Designing a nanobody against a nucleotidyltransferase domain

A tryptophan flanked by a glutamate and an aspartate marks the binding site on the target, a nucleotidyltransferase domain-containing protein from Thermodesulfobacteriota. It lies on a strand beside a leucine-rich helix.

Target sequence: MGLPEDLRRQLEAYFAEKEGVRRVILFGSRATSQATCRSDVDLLIVIDEKLPYLERLEKFCDLLLKFPTFEWDLLVWTEEELSKGKDRPFMREILKEGQVIYEREEKS

Starting nanobody: QVQLQESGGGLVQAGGSLRLSCAASGSIVSKAQMTWYRQAPGKQREWVATMFRRGYTGYASSVEGRFTLSRDNAKNTVYLQMNSLKPEDTAVYYCNLMRRFIHYWGQGTQVTVSS

Structure prediction before any mutation:
């Protein structure tokens, strides 16, 4: 696992309370067995609503306040954008090496 | 304060190539998320491509396969190589540096692709 267990639980709770987040995928060094460093966290955040891209980034700016010892690199896509890009080289690397750290439960 | 300067824009025929540069003040390009945006007349500014601090790159579907990001950390510069240019790529291209959720913008460089 690429994250400390306490951090992982805190992130799950953080994303569960954010409106419109479907899934969060950890990628990069934190997703692999090589990751012991606390400094960088790379996330693909999958959201429901298509917003202007800068507004998507702003939704998560409080990550810095809640987890101030980490540096956050974010990609924020809709499910539609993820589906259209899944066969592209960048996305294939994320899906090959990435780890789902949050997924919204289906409503029934 | 971070200052960004874009260069490399110009007029080019469809099918041609251009290389945009974004030079940043200080040694911060490897420590930030670097993004190109573009804005055509009468349209909203759109995301083009992002380089993450670790060197991963992501592209909008409209440019993937034709545009390539790279960086030179010694020169503190990010490059956007644009190949197979189309008239619809005509826009002002803006470099953005984001670190700790603070955005810094260049003044933009015009790219015009004629048919």
């Amino acid at each position: 696992m690429g994250l400390p267990e306490d951090l992982r639980r805190q992130l799950e709770a953080y994303f569960a309370e954010k409106e419109g987040v479907r899934r969060v995928i950890l990628f990069g060094s934190r997703a692999t067995s090589q990751a012991t460093c606390r400094s960088d966290v790379d996330l693909l955040i999958v959201i429901d609503e298509k917003l202007p891209y800068l507004e998507r980034l702003e939704k998560f700016c409080d990550l810095l306040l809640k987890f101030p010892t980490f540096e956050w690199d974010l990609l924020v896509w809709t499910e539609e954008e993820l589906s259209k890009g899944k066969d592209r080289p960048f996305m294939r690397e994320i899906l090959k090496e990435g780890q789902v750290i949050y997924e919204r439960e289906e409503k029934s | 304060q971070v200052q960004l300067q874009e260069s490399g824009g110009g007029l080019v025929q469809a099918g041609g190539s251009l290389r945009l540069s974004c030079a940043a003040s200080g040694s911060i390009v490897s420590k930030a998320q670097m993004t190109w945006y573009r804005q055509a007349p009468g349209k909203q500014r759109e995301w083009v491509a992002t380089m993450f601090r670790r060197g991963y790159t992501g592209y909008a579907s409209s440019v993937e396969g034709r545009f390539t990001l790279s960086r030179d950390n010694a020169k503190n510069t990010v490059y956007l190589q644009m190949n197979s240019l189309k008239p619809e790529d005509t826009a002002v291209y803006y470099c953005n540096l984001m670190r700790r959720f603070i955005h810094y913008w260049g003044q933009g460089t015009q790219v015009t692709v004629s048919s």

All structures and changes in binding described here are computed, not measured. Numbering runs sequentially along each chain and follows no antibody scheme.

At the start, the binder's CDR2 loop meets the target's acidic D40, E71 and D73, while CDR3 reaches the helix bearing F60, C61 and L64. The binder's framework residues Y37, W47 and W105 cover target Y53, L54, L75 and W77. Each trial mutates the incumbent, the best design so far.

Problem 1. R54N in CDR2 accompanies H103W in CDR3. The arginine grazes target G28, S29, D40 and D42, and the histidine grazes target L54 and L57. Judge the variant: does predicted binding drop?

Solution. Yes, it drops steeply, and the starting design stays. No reliable pose emerges. Lost charge near the aspartates or added bulk near the helix could be responsible.

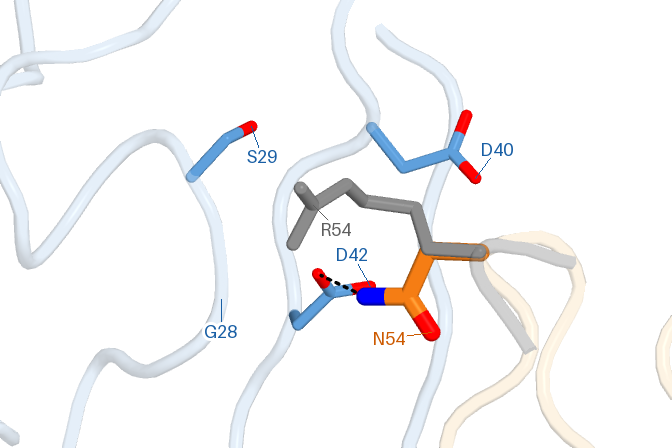
R54N beside target G28, S29, D40 and D42, with the old side chain gray, the new one orange and target residues blue. Here and below, any dashes link polar atoms that lie close in one sampled model; the description keeps to bonds found in a majority of the models.

Problem 2. R54S replaces the same peripheral arginine, and F101W enlarges a CDR3 ring resting on target F60, C61, L64, W72 and L74. What is the effect on predicted binding?

Solution. Positive, and both mutations are carried forward. W101 keeps those neighbours, adds target E58 and L63, and hydrogen-bonds to the backbone of target L57. S54 only brushes target D42 and D73. Elsewhere, binder R53 and Y56 gain packing against target D40 and E93 respectively, and binder H103 hydrogen-bonds to target E58. The indole's broader face and NH donor plausibly help, though neither mutation is tested alone.

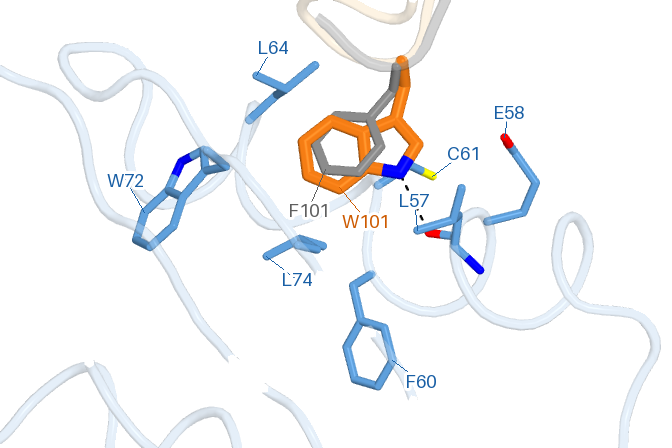
F101W among target L57, E58, F60, C61, L64, W72 and L74.

Problem 3. G58D changes a CDR2 glycine just within reach of target F90. R100M replaces a CDR3 arginine that lies against target L64 and forms a salt bridge with E71. Is modelled binding diminished?

Solution. Yes, greatly diminished, with no dependable pose. The cause may be the missing salt bridge, an acid placed beside a hydrophobic ring, or both.

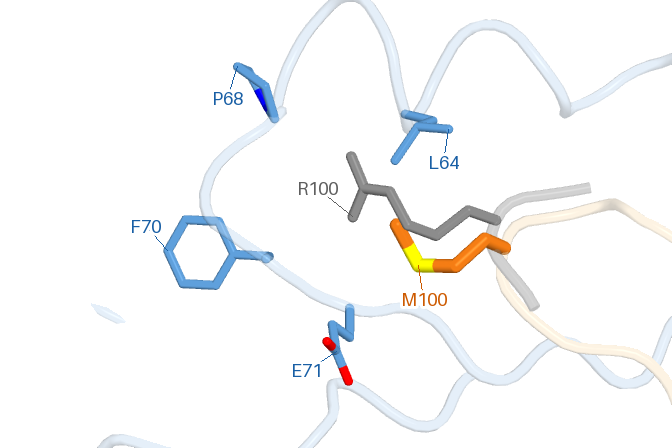
R100M near target L64, P68, F70 and E71.

Problem 4. R99E reverses the charge of another CDR3 arginine paired with target E71. Relative to the incumbent, is the variant predicted to bind more tightly or more loosely?

Solution. Much more loosely. E99 finds no stable contact with the target. This lone mutation suggests that the salt bridge matters, that two facing glutamates repel, or both.

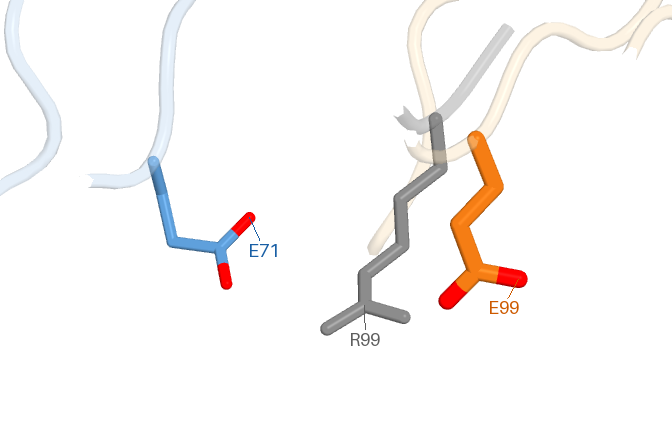
R99E beside target E71.

Problem 5. Q33R replaces a CDR1 glutamine hydrogen-bonded to the backbone of target L74, and H103V replaces the histidine bonded to target E58. Judge the pair: does computed binding drop?

Solution. Yes, sharply, and the binder cannot be placed with confidence. Arginine may be too long for the glutamine's spot, and valine's side chain cannot hydrogen-bond, but their shares are unknown.

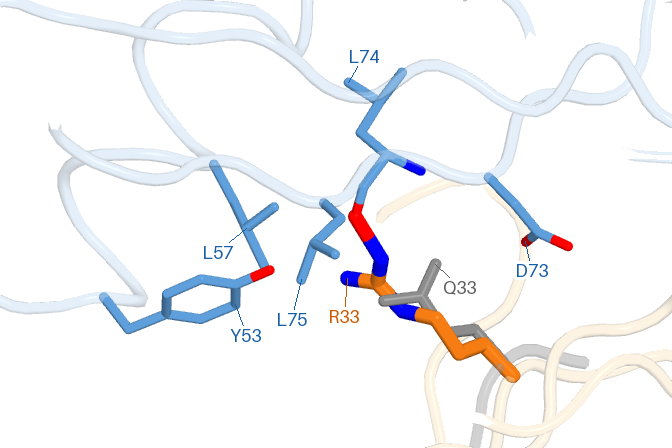
Q33R near target Y53, L57, D73, L74 and L75.

Problem 6. G58I puts a branched side chain beside target F90, while R100Y replaces the arginine touching target L64 and E71. What is the predicted effect on binding?

Solution. Strongly negative. Without a trustworthy pose, the reasons are guesses: tyrosine lacks the charge to pair with target E71, and isoleucine may crowd the space above the glycine.

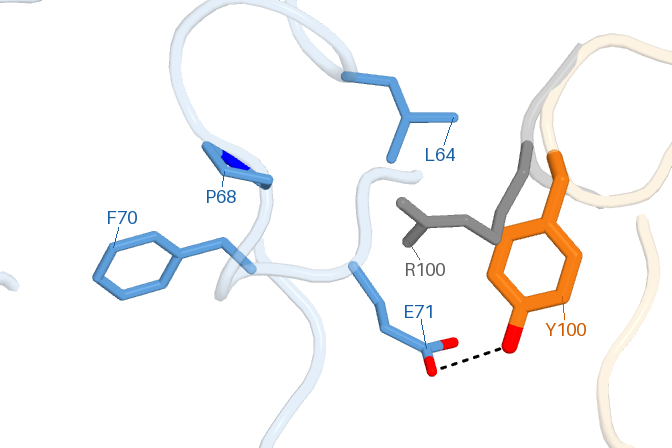
R100Y near target L64, P68, F70 and E71.

Problem 7. W101L replaces the indole that sits between the target's helix and its strand residues W72 and L74, bonded to the L57 backbone. Is expected binding diminished?

Solution. Yes, severely, and no convincing pose remains. This single mutation shows how much the design relies on the position. Leucine is hydrophobic too, but probably fills too little of the pocket, and its side chain offers no hydrogen bond.

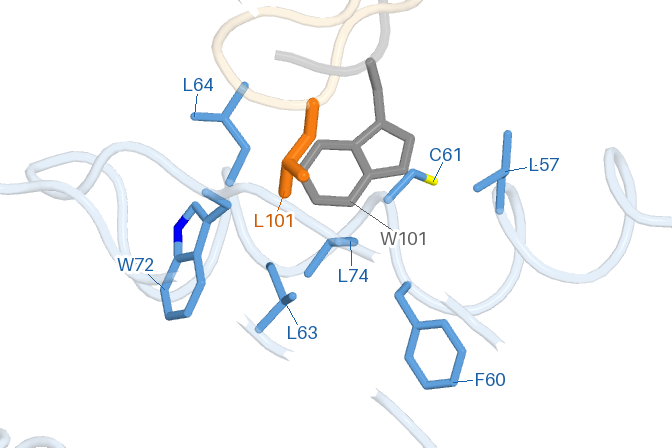
W101L among target L57, F60, C61, L63, L64, W72 and L74.

Problem 8. S54K and T57H both alter CDR2, where the serine skims target D42 and D73 and the threonine skims target F90. Against the incumbent, is this a tighter or a looser binder in the prediction?

Solution. Looser. K54 lies against target D40 and forms a salt bridge with D42, while H57 still hardly reaches target F90. Binder Y56, however, loses its packing on target F27 and E93. The new ion pair apparently fails to repay the disturbance nearby.

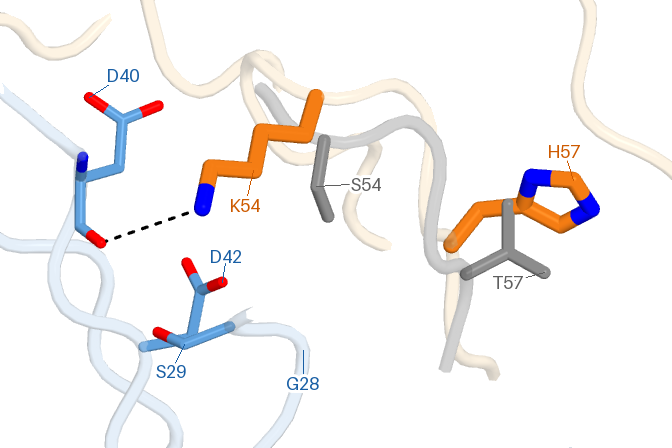
S54K and T57H with target G28, S29, D40 and D42.

Problem 9. R53E reverses a CDR2 arginine that forms salt bridges with target D40, E71 and D73. G58S adds a small polar group near target F90. Judge the variant: does modelled binding drop?

Solution. Yes, it drops a long way, and the pose becomes uncertain. Repulsion from the acidic cluster is a likely cause, although the serine's part cannot be separated.

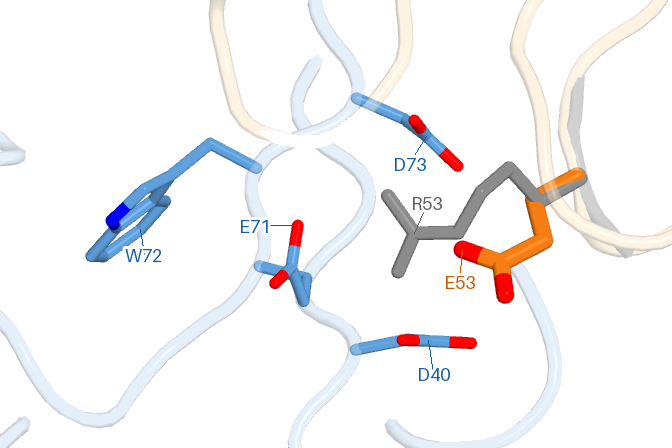
R53E, laid onto the earlier design's pose, with target D40, E71, W72 and D73.

Problem 10. Y56D replaces a CDR2 tyrosine that covers target F27, G28 and E93 and hydrogen-bonds to the last. What is the effect on computed binding?

Solution. Negative. D56 touches target F90 instead. Binder Q33 gains contact with target D73, but binder R53 loses its packing on target D40 and its backbone hydrogen bond to D73. An acid probably suits the surface around target F27 and E93 poorly.

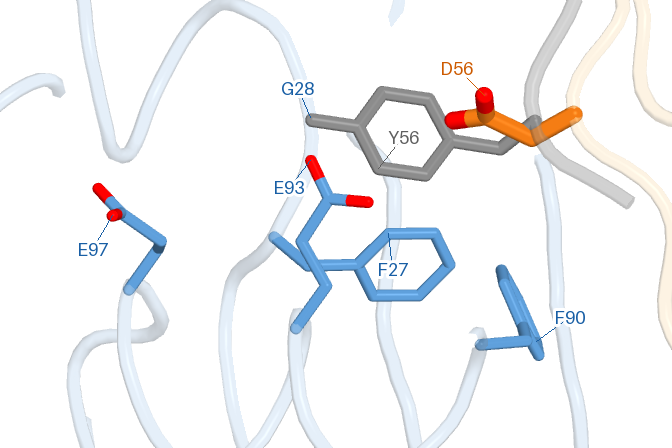
Y56D near target F27, G28, F90, E93 and E97.

Problem 11. G58W sets a large ring where glycine just meets target F90. M98V shortens a CDR3 residue in faint contact with target L57. Is predicted binding diminished?

Solution. Yes, heavily. W58 presses on target W77 and F90, but binder W47 loses target L75, and V98 makes no lasting contact. The new ring may displace its framework neighbour, or valine may reshape CDR3.

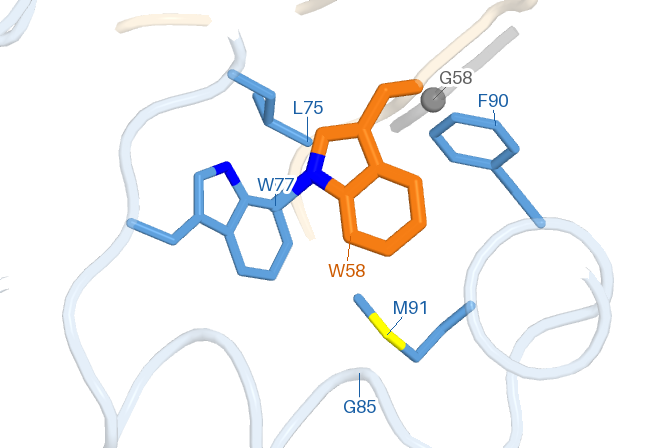
G58W among target L75, W77, G85, F90 and M91.

Problem 12. Y56F removes the hydroxyl from the ring on target F27, G28 and E93. W101Y exchanges the indole bonded to target L57 for a phenol. Is the variant expected to be tighter or looser than the incumbent?

Solution. Far looser, with no credible pose. Tyrosine may bury its hydroxyl awkwardly in the hydrophobic pocket, though losing the hydrogen bond to target E93 could also contribute.

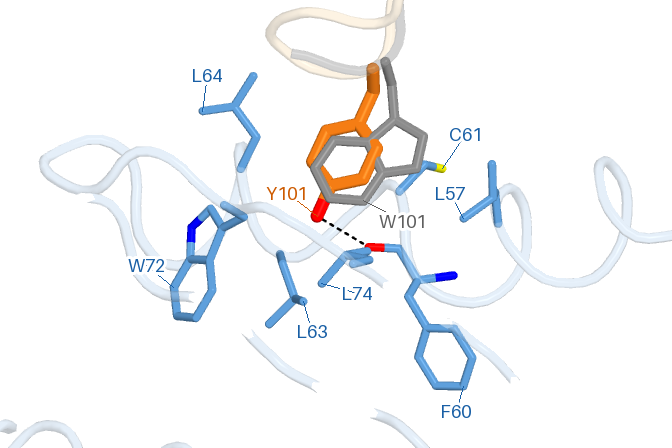
W101Y among target L57, F60, C61, L63, L64, W72 and L74.

Problem 13. F52V and Y56G remove two CDR2 rings, the first resting on target F27, D73 and L75, the second on target F27, G28 and E93. Judge the variant: does predicted binding drop?

Solution. No, it holds about steady, and the incumbent stays. V52 keeps target D73 and L75, while G56 grazes target F90. Binder S54 gains a backbone hydrogen bond to target D73, and binder Y59 settles against target R88. Binder Y37, W47 and R99 lose their links to target Y53, L75 and E71 respectively. The contacts do not readily explain the tie, but neither ring seems essential.

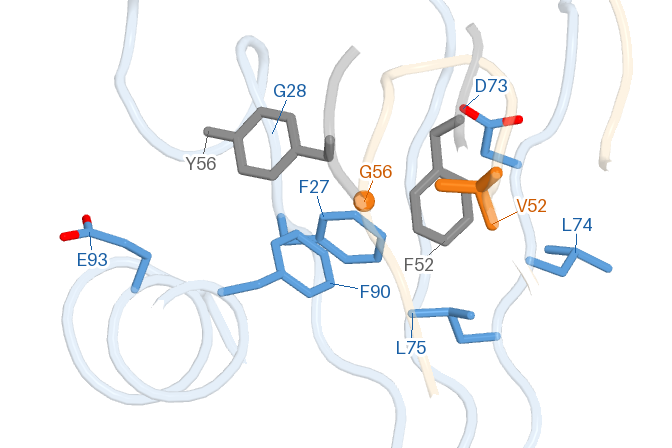
F52V and Y56G with target F27, G28, D73, L74, L75, F90 and E93.

Problem 14. G58A adds a methyl group to the glycine at the fringe of target F90. What is the effect on modelled binding?

Solution. Positive, and the mutation joins the incumbent. A58 nestles against target L75 and F90. The methyl probably fills a small hydrophobic gap without pushing its neighbours aside, and it may also stiffen the backbone.

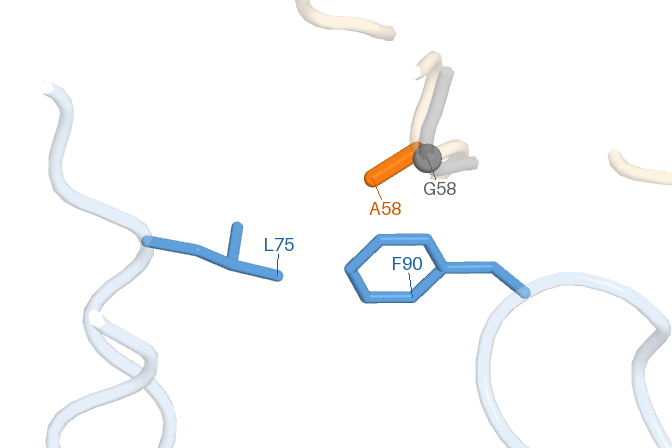
G58A beside target L75 and F90.

Problem 15. F52Y adds a hydroxyl to the ring on target F27, D73, L74 and L75. R53F replaces the arginine paired with target D40, E71 and D73. Is computed binding diminished?

Solution. Yes, greatly. Y52 hydrogen-bonds to target Y53 but leaves F27. F53 lies on target D40, W72 and D73 and keeps its backbone bond to D73, and binder S54 adds another. However, the arginine's salt bridges vanish, and binder W47, R99 and H103 lose their links to target L75, E71 and E58 respectively. Lost charge pairing is a plausible cause, though both mutations may contribute.

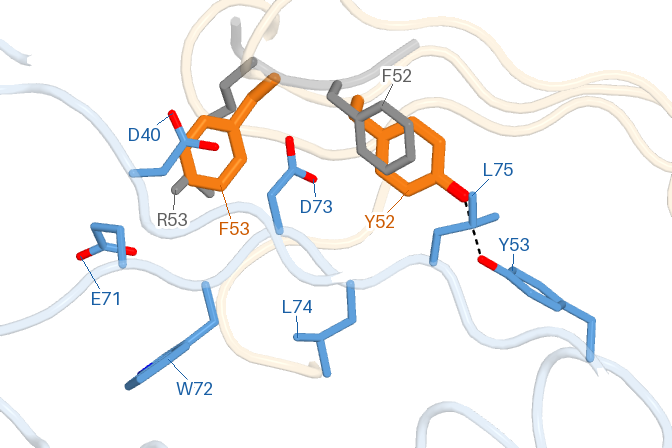
R53F and F52Y with target D40, Y53, E71, W72, D73, L74 and L75.

Problem 16. Y56L replaces the tyrosine now touching target F27, G28 and F90. Y59F alters a CDR2 residue whose backbone hydrogen-bonds to target R88. Relative to the incumbent, is predicted binding tighter or looser?

Solution. Tighter, and both mutations are kept. L56 rests on target F27 and E93, while F59 only brushes target W77. Binder F52 loses target L74, and binder H103 loses its bond to target E58. These contacts do not clearly explain the gain, and neither mutation can claim it alone.

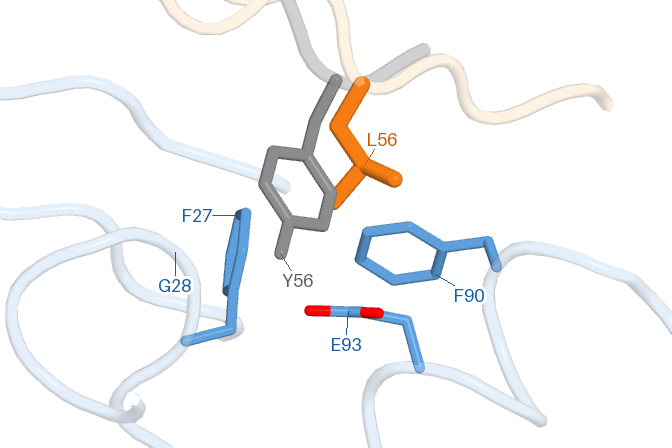
Y56L near target F27, G28, F90 and E93.

The overall best design carries R54S, Y56L, G58A, Y59F and F101W, and is predicted to bind far better than the start.

Final sequence: QVQLQESGGGLVQAGGSLRLSCAASGSIVSKAQMTWYRQAPGKQREWVATMFRSGLTAFASSVEGRFTLSRDNAKNTVYLQMNSLKPEDTAVYYCNLMRRWIHYWGQGTQVTVSS

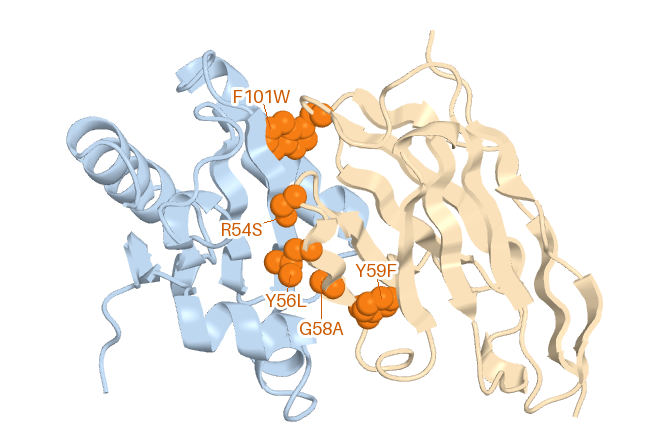
The final complex, with the target pale blue, the binder pale orange and side chains that differ from the start as orange spheres.

The predictions favor a binder with tryptophan at 101, filling the pocket between the target's helix and strand, and arginines at 53, 99 and probably 100, facing the acidic patch of target D40, E71 and D73. They favor alanine at binder position 58, against target L75 and F90, and leucine at 56 together with phenylalanine at 59. Binder Q33 holds the target's strand backbone, while framework Y37, W47 and W105 cover the adjoining hydrophobic surface.

They disfavor acids at binder positions 56 and 99, and leucine at 101. Paired mutations also warn, less certainly, against removing R53 or R100 and against bulky or polar side chains at 58.